Shaping a nanobody against a putative pre-16S rRNA nuclease

A surface that mixes methionine, valine and leucine with charged side chains and exposed backbone poses a problem: a binder has to cover the greasy parts without leaving polar groups buried and unpaired. Here that surface lay mainly on the helices of a putative pre-16S rRNA nuclease from Bacillota. All structures and outcomes below were computed, and none was confirmed by experiment.

Target sequence: MRILGLDVGSRTIGVACSDPLLLTAQGMETIRRQSQKKDFARLKEIIKEKDVHRVVVGKPRHMNGDYSENMEKIEQFVSELKKVLPEMEFVYWDERLTTVMATQVLMEGNVRREKRKQFVDKMAAVLILQNYLDAQGG

Starting nanobody: QVQLVESGGGLVQPGGSLRLSCVDSRSISHRYIMNWYRQAPGKERELVAALLTDGSTFYADSVKGRFTISRDNAKNTVYLQMRDLKPEDTAVYYCNLIDLRTGKFAPWGQGTQVTVSS

This is the structural model for those sequences.
């Protein structure tokens, strides 16, 4: 029984999955969004293949607690996904701290802005899920 | 507190190899992002390589294909394997980590000197 991590964007969905002992997150793939039907079909395949029992979805928050316009799109995505996975448990998880931490590594090393975005985008689902797993075990 | 010790530097000829080590006496866990940086005299610190918790990596363009970051959990050690060294790789090399739980860097160590000269 594994946990799946999702970074839902407008053009892509980043996917990470836990090990069976719920200790570490592994990056799986990035789904290039085409249609809701195709996107959800791929997610259902992954969930079956990996025996997933919980889905963690990154939820950006402002430092003062305000929600962003992207949050409304993510909530709609999850609402529609629940209709085709009615028995799946979904959990939102704040991704701002993990994004800030990854950015700090890159800024300390004077990495250019374009490359910083590539690094963070590539790793976002892994960082969200790993932070969630650490909070559950800790 | 976390203390990081870099080692493995030295004087080598162009084209040579070195393996740098970074040891944390407390423990290295899957919740750290492990990094190697370098700083040449008169230049800003540069990120050389990063190792994420899932084993995925990031490299500076200047070292891609020549340097490899890795981890040995049994020894609580992070390595930077450097091959095909060039004079422009001359610098003090530092390792560091960031704890995903706290968001804090470890204190910087003294680093290890790498000198590449003919």
């Amino acid at each position: 029984m594994r946990i799946l991590g999702l970074d839902v964007g407008s053009r892509t969905i980043g996917v990470a999955c836990s090990d069976p002992l719920l200790l570490t997150a592994q990056g799986m793939e990035t789904i290039r969004r085409q249609s809701q039907k195709k996107d959800f079909a791929r997610l259902k395949e992954i969930i079956k293949e990996k025996d997933v029992h919980r889905v963690v979805v990154g939820k950006p928050r402002h430092m003062n607690g305000d929600y962003s316009e992207n949050m409304e799109k993510i909530e709609q995505f999850v609402s529609e996904l629940k209709k085709v996975l009615p028995e799946m448990e979904f959990v939102y998880w704040d991704e701002r701290l993990t994004t800030v931490m990854a950015t700090q590594v890159l800024m300390e090393g004077n990495v250019r802005r374009e490359k910083r975005k590539q690094f963070v985008d590539k790793m976002a689902a892994v960082l969200i899920l790993q932070n969630y797993l650490d909070a559950q075990g800790g | 507190q976390v203390q990081l010790v870099e080692s493995g530097g030295g004087l080598v000829q162009p084209g040579g190899s070195l393996r740098l080590s970074c040891v944390d006496s407390r423990s290295i866990s899957h919740r750290y992002i492990m990094n190697w940086y370098r700083q040449a005299p008169g230049k800003e610190r540069e990120l050389v390589a990063a190792l994420l918790t899932d084993g995925s990596t990031f490299y500076a363009d200047s070292v891609k294909g020549r340097f490899t970051i890795s981890r040995d959990n049994a020894k609580n050690t992070v390595y930077l394997q450097m091959r095909d060294l060039k004079p422009e790789d001359t610098a003090v090399y530092y390792c560091n980590l960031i704890d995903l739980r706290t968001g804090k860097f470890a204190p910087w160590g003294q680093g290890t000197q790498v000198t590449v000269s003919s």

Numbering runs sequentially along each chain and follows no antibody scheme. Each variant was made from, and compared with, the best design so far, called the reference. Replacements were always in the binder.

The first variant combined Arg31His in CDR1, where arginine lay against target Asp134, with Gly55Thr in CDR2, where glycine had no stable contact. It was predicted to gain affinity and became the reference. His31 stayed on Asp134 and Thr55 only grazed target Gly27. Binder Leu52 exchanged target Phe119 for Val126, while binder Asp54 released target Gln26. These contacts offered no clear explanation for the gain.

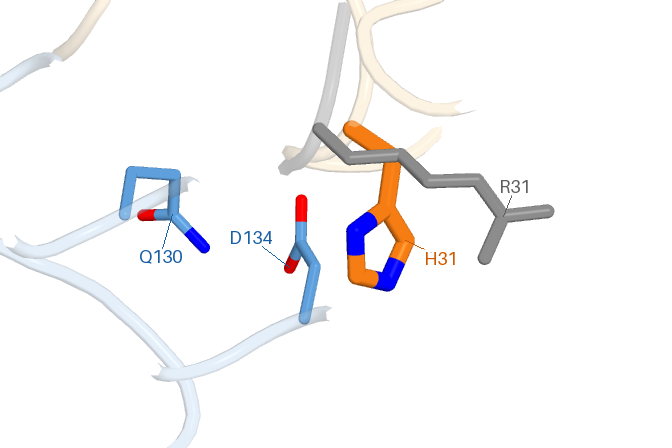
Arg31His near target Gln130 and Asp134, with the old side chain gray, the new one orange and target residues blue. Only one of the repeated predictions is pictured each time, with dashes for its possible hydrogen bonds; some don't hold up in repeat predictions, and the text doesn't count them.

Next, His31Asn changed the residue on target Asp134, and Ala50Leu enlarged a CDR2 residue that just reached target Val105. Together they appeared binding-neutral in the model, and neither was kept. Leu50 met target Val105, Leu106 and Phe119, while Asn31 almost lost Asp134. The extra hydrophobic contact brought no net benefit.

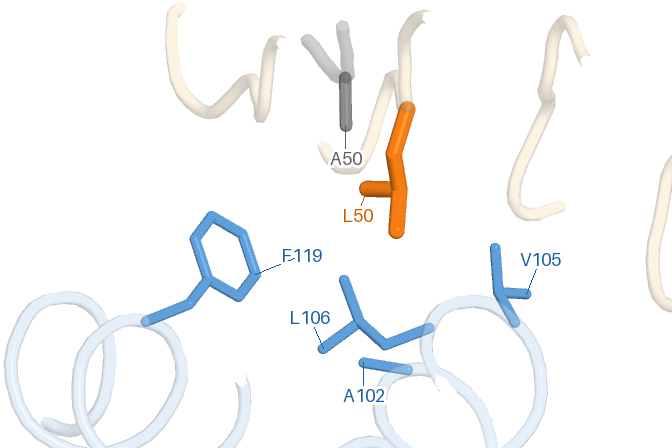
Ala50Leu beside target Ala102, Val105, Leu106 and Phe119.

Ser56Thr came with Ile98Tyr. The CDR2 serine had brushed target Met123 and Val126, and the CDR3 isoleucine had rested on target Met101 and Val105. This binder gained predicted affinity, and both replacements were carried forward. Tyr98 kept the isoleucine's partners, added target Gln104 and hydrogen-bonded to the Met101 backbone. Thr56 settled on Met123, and its neighbors Thr55 and Thr57 gained hydrogen bonds to target Gly27 and Lys122, respectively. Tyrosine's ring and hydroxyl plausibly suited this partly polar helix face, though either replacement could have been responsible.

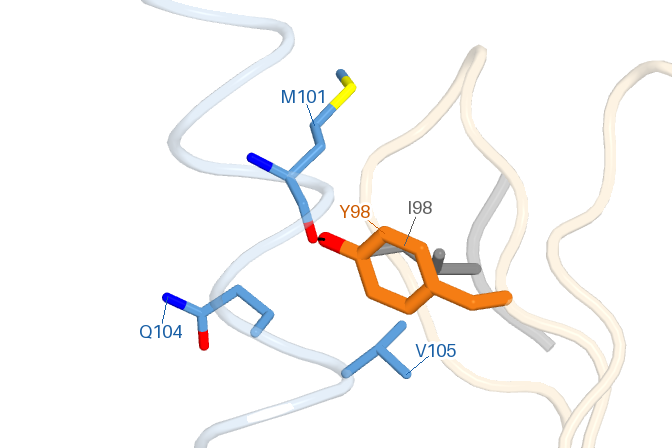
Ile98Tyr with target Met101, Gln104 and Val105.

Asn35Trp replaced a small CDR1 residue lying against target Val105. The variant was predicted to lose a great deal of affinity and was discarded. No reliable pose emerged, so its contacts could not be read. Most likely the indole was too large for this central position.

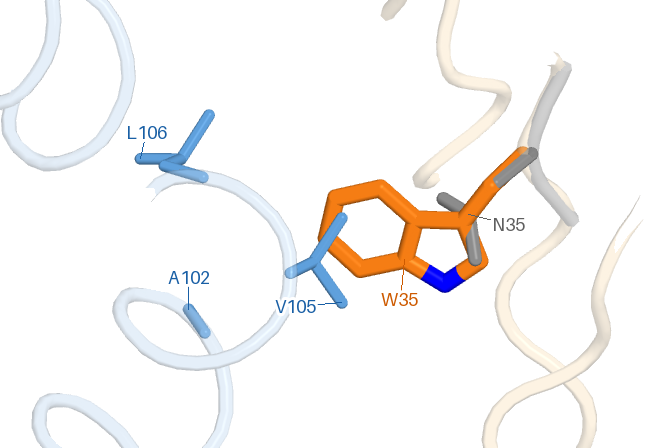
Asn35Trp laid onto the reference pose, with target Ala102, Val105 and Leu106.

His31Asn then returned alone, in a reference whose histidine hydrogen-bonded to target Asp134. On its own it appeared neutral for computed binding, and histidine stayed. Asn31 made only glancing contact with Asp134, suggesting that the hydrogen bond contributed little.

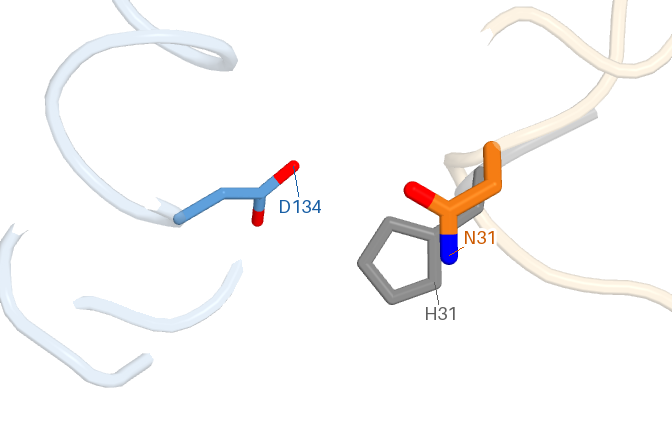
His31Asn opposite target Asp134.

Thr53Gln altered a CDR2 residue resting on target Gln26, and Arg101Trp a CDR3 residue skimming target Met101. The binder roughly kept its predicted affinity, leaving the reference unchanged. Gln53 reached target Ala25 and Val126, and the backbone of binder Asp54 regained its hydrogen bond to Gln26. Trp101 merely brushed target Asp134, so its ring probably found little to cover.

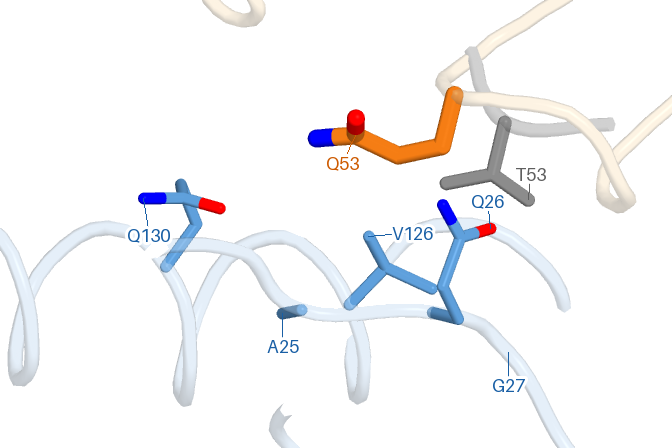
Thr53Gln among target Ala25, Gln26, Gly27, Val126 and Gln130.

Leu52Trp and Phe58Trp enlarged two CDR2 side chains. The leucine had covered target Met123, Val126 and Leu127, and the phenylalanine target Leu106, Val111, Lys115 and Phe119. The variant was computed to lose affinity and was dropped. Trp52 lost Val126, and Trp58 lost Leu106 and Lys115. The larger rings apparently fitted this hydrophobic patch less well, although their effects could not be separated.

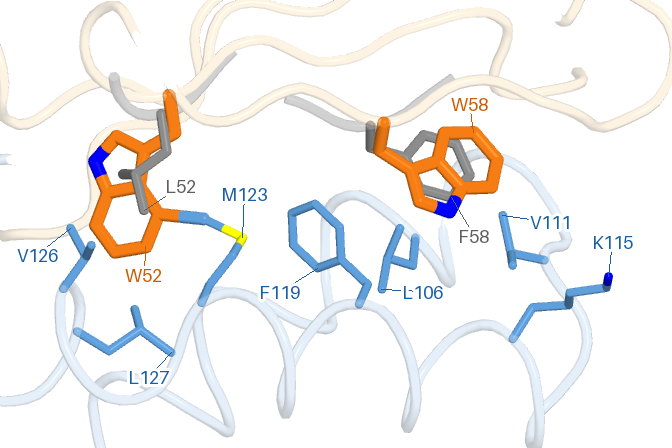
Leu52Trp and Phe58Trp with target Leu106, Val111, Lys115, Phe119, Met123, Val126 and Leu127.

In CDR3, Arg101Gly removed the side chain near target Met101, while Phe105Met replaced a ring spanning target Gln104, Val105 and Glu108. The pair appeared to disfavor modelled binding and was set aside. Gly101 had no lasting contact, Met105 held only Glu108, and binder Phe58 lost much of its packing. A flexible chain may have been a poor substitute for the flat ring, though glycine could also have loosened the loop.

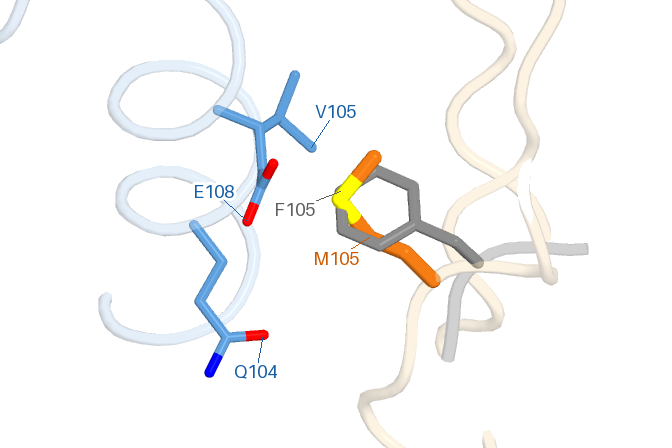
Phe105Met with target Gln104, Val105 and Glu108.

Phe105His changed the same ring, accompanied by His30Trp in CDR1, where histidine touched target Thr24 and Gln130. This binder lost predicted affinity and was not kept. Trp30 retained both partners, while His105 hydrogen-bonded to target Glu108 but left Gln104 and Val105. The pose shifted, and binder Tyr37 traded its hydrogen bond to the Val105 backbone for one to Glu108. The new polar contacts seemingly failed to repay the lost packing.

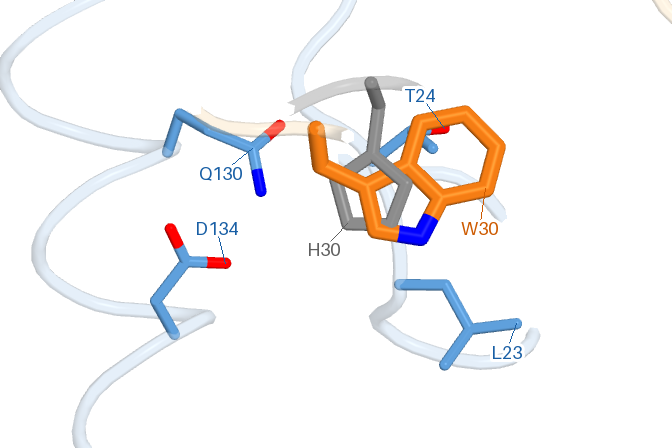
His30Trp near target Leu23, Thr24, Gln130 and Asp134.

Phe105Thr then replaced the ring over target Gln104, Val105 and Glu108 with no accompanying change. The variant was predicted to lose affinity, so phenylalanine stayed. Thr105 made no persistent contact, and binder Tyr98 and Thr55 lost their hydrogen bonds to the target backbone. This isolated position 105 and suggested that its coverage of the helix mattered, consistent with the methionine and histidine variants.

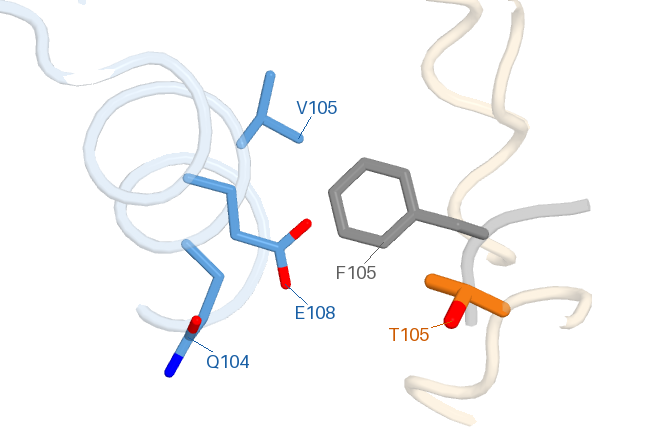
Phe105Thr beside target Gln104, Val105 and Glu108.

Thr56Ser trimmed the residue on target Met123, and Phe58Gly removed the ring from target Leu106, Val111, Lys115 and Phe119. Together they appeared to weaken computed binding and were rejected. Both new residues made only marginal contacts, although binder Leu47 now reached Phe119. Uncovering the hydrophobic patch seemed the likelier cause, but the serine may have contributed.

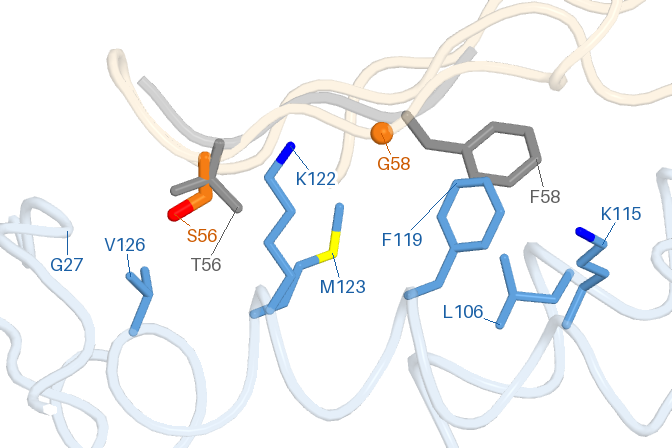
Thr56Ser and Phe58Gly with target Gly27, Leu106, Lys115, Phe119, Lys122, Met123 and Val126.

Thr55Gly and Tyr98Leu replaced residues that hydrogen-bonded to the target backbone at Gly27 and Met101, respectively. The binder lost modelled affinity, and the reference stood. Leu98 still lay on target Met101 and Val105 but lacked the hydrogen bond and the Gln104 contact. Gly55 had no stable partner, although binder Asp54 took over the bond to Gly27. Either lost side chain could have accounted for the decline.

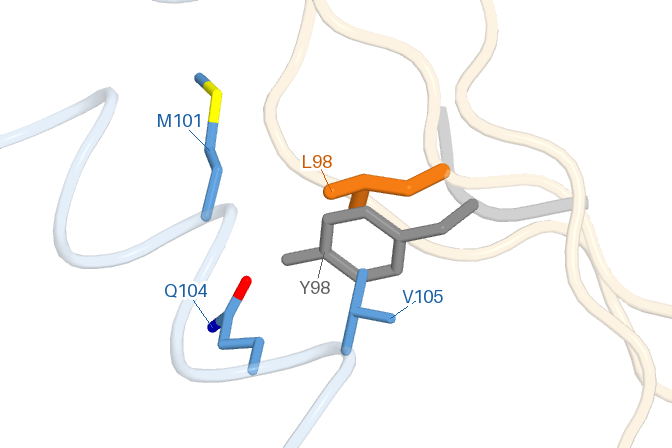
Tyr98Leu with target Met101, Gln104 and Val105.

Leu100Ile and Gly103Tyr changed CDR3 residues that both grazed target Met101, the leucine also brushing target Leu127. The variant was expected to keep about the reference's affinity and was not adopted. Ile100 met target Met101 and Gln130, and Tyr103 target Leu97 and Met101. Meanwhile binder Phe58 lost some packing and binder Tyr98 moved its hydrogen bond to target Gln104, so gains and losses may have cancelled.

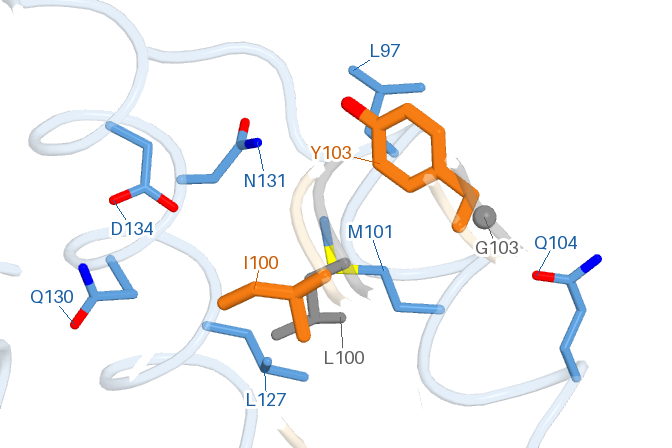
Leu100Ile and Gly103Tyr near target Leu97, Met101, Gln104, Leu127 and Gln130.

Tyr98Trp exchanged the ring lying on target Met101, Gln104 and Val105. Taken alone, it appeared binding-neutral in the prediction, and tyrosine remained. Trp98 covered target Met101, Ala102 and Val105 and hydrogen-bonded to Gln104. The position apparently accepted either aromatic donor, without requiring the particular bond to the Met101 backbone.

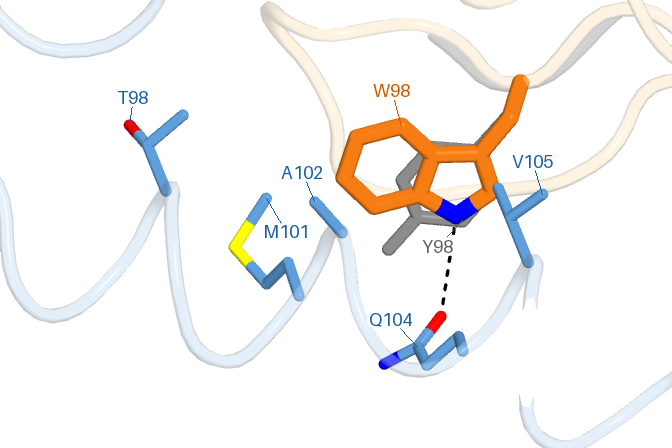
Tyr98Trp among target Thr98, Met101, Ala102, Gln104 and Val105.

Thr53Gly removed the CDR2 side chain resting on target Gln26. This binder gained predicted affinity and became the reference. Gly53 itself scarcely met target Ala25 and Gln26, but binder Asp54 now hydrogen-bonded to Gln26 through both backbone and side chain, and binder His31 bonded to target Gln130. Some packing was lost, notably on target Leu106. Glycine perhaps let the loop settle so that nearby polar groups could pair. The backbone bond alone seemed insufficient, since the Gln53 variant had also made it.

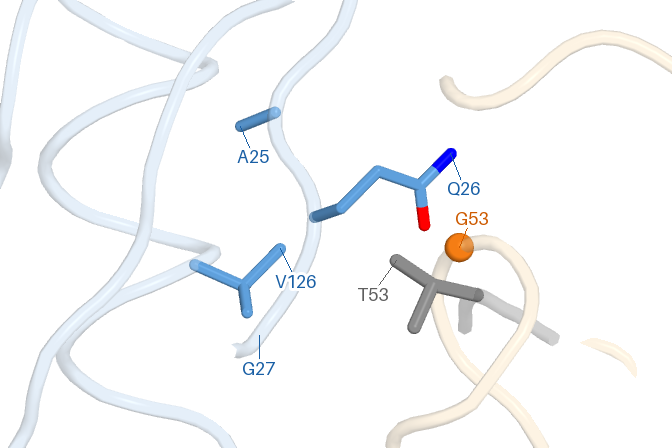
Thr53Gly beside target Ala25, Gln26, Gly27 and Val126.

That variant was the best overall, carrying Arg31His, Thr53Gly, Gly55Thr, Ser56Thr and Ile98Tyr. Its predicted binding was far better than that of the start, and its interface was modelled with confidence.

Final nanobody: QVQLVESGGGLVQPGGSLRLSCVDSRSISHHYIMNWYRQAPGKERELVAALLGDTTTFYADSVKGRFTISRDNAKNTVYLQMRDLKPEDTAVYYCNLYDLRTGKFAPWGQGTQVTVSS

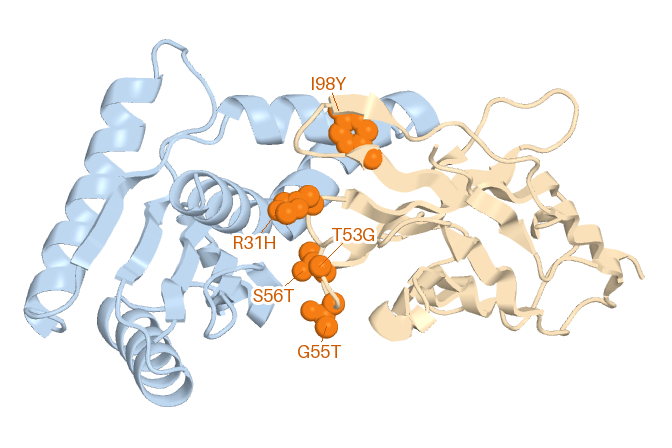
The final complex, with the target pale blue, the binder pale orange and side chains that differ from the start as orange spheres.

The predictions favored a binder that covered the target helix around Met101, Gln104 and Val105 with two aromatics: phenylalanine at binder position 105, and tyrosine or tryptophan at 98. Over target Phe119, Met123, Val126 and Leu127 they favored binder Leu52, Thr56 and Phe58. Beside the target strand at Gln26 they preferred glycine at binder position 53, while His31 and Thr55 were favored as a pair. Framework residues Tyr37, Glu44, Arg45, Leu47 and Trp108 held the target stretch from Val105 to Val111, with salt bridges from binder Arg45 to target Glu108 and from binder Asp61 to target Lys115, though none of these was varied.

The predictions argued most strongly against tryptophan at binder position 35, and also against giving up Phe105. Paired replacements warned against tryptophans at 52 and 58, and against trimming 56 and 58 or 55 and 98. Extra bulk at 50, 101 or 103 brought no predicted gain in the combinations tried.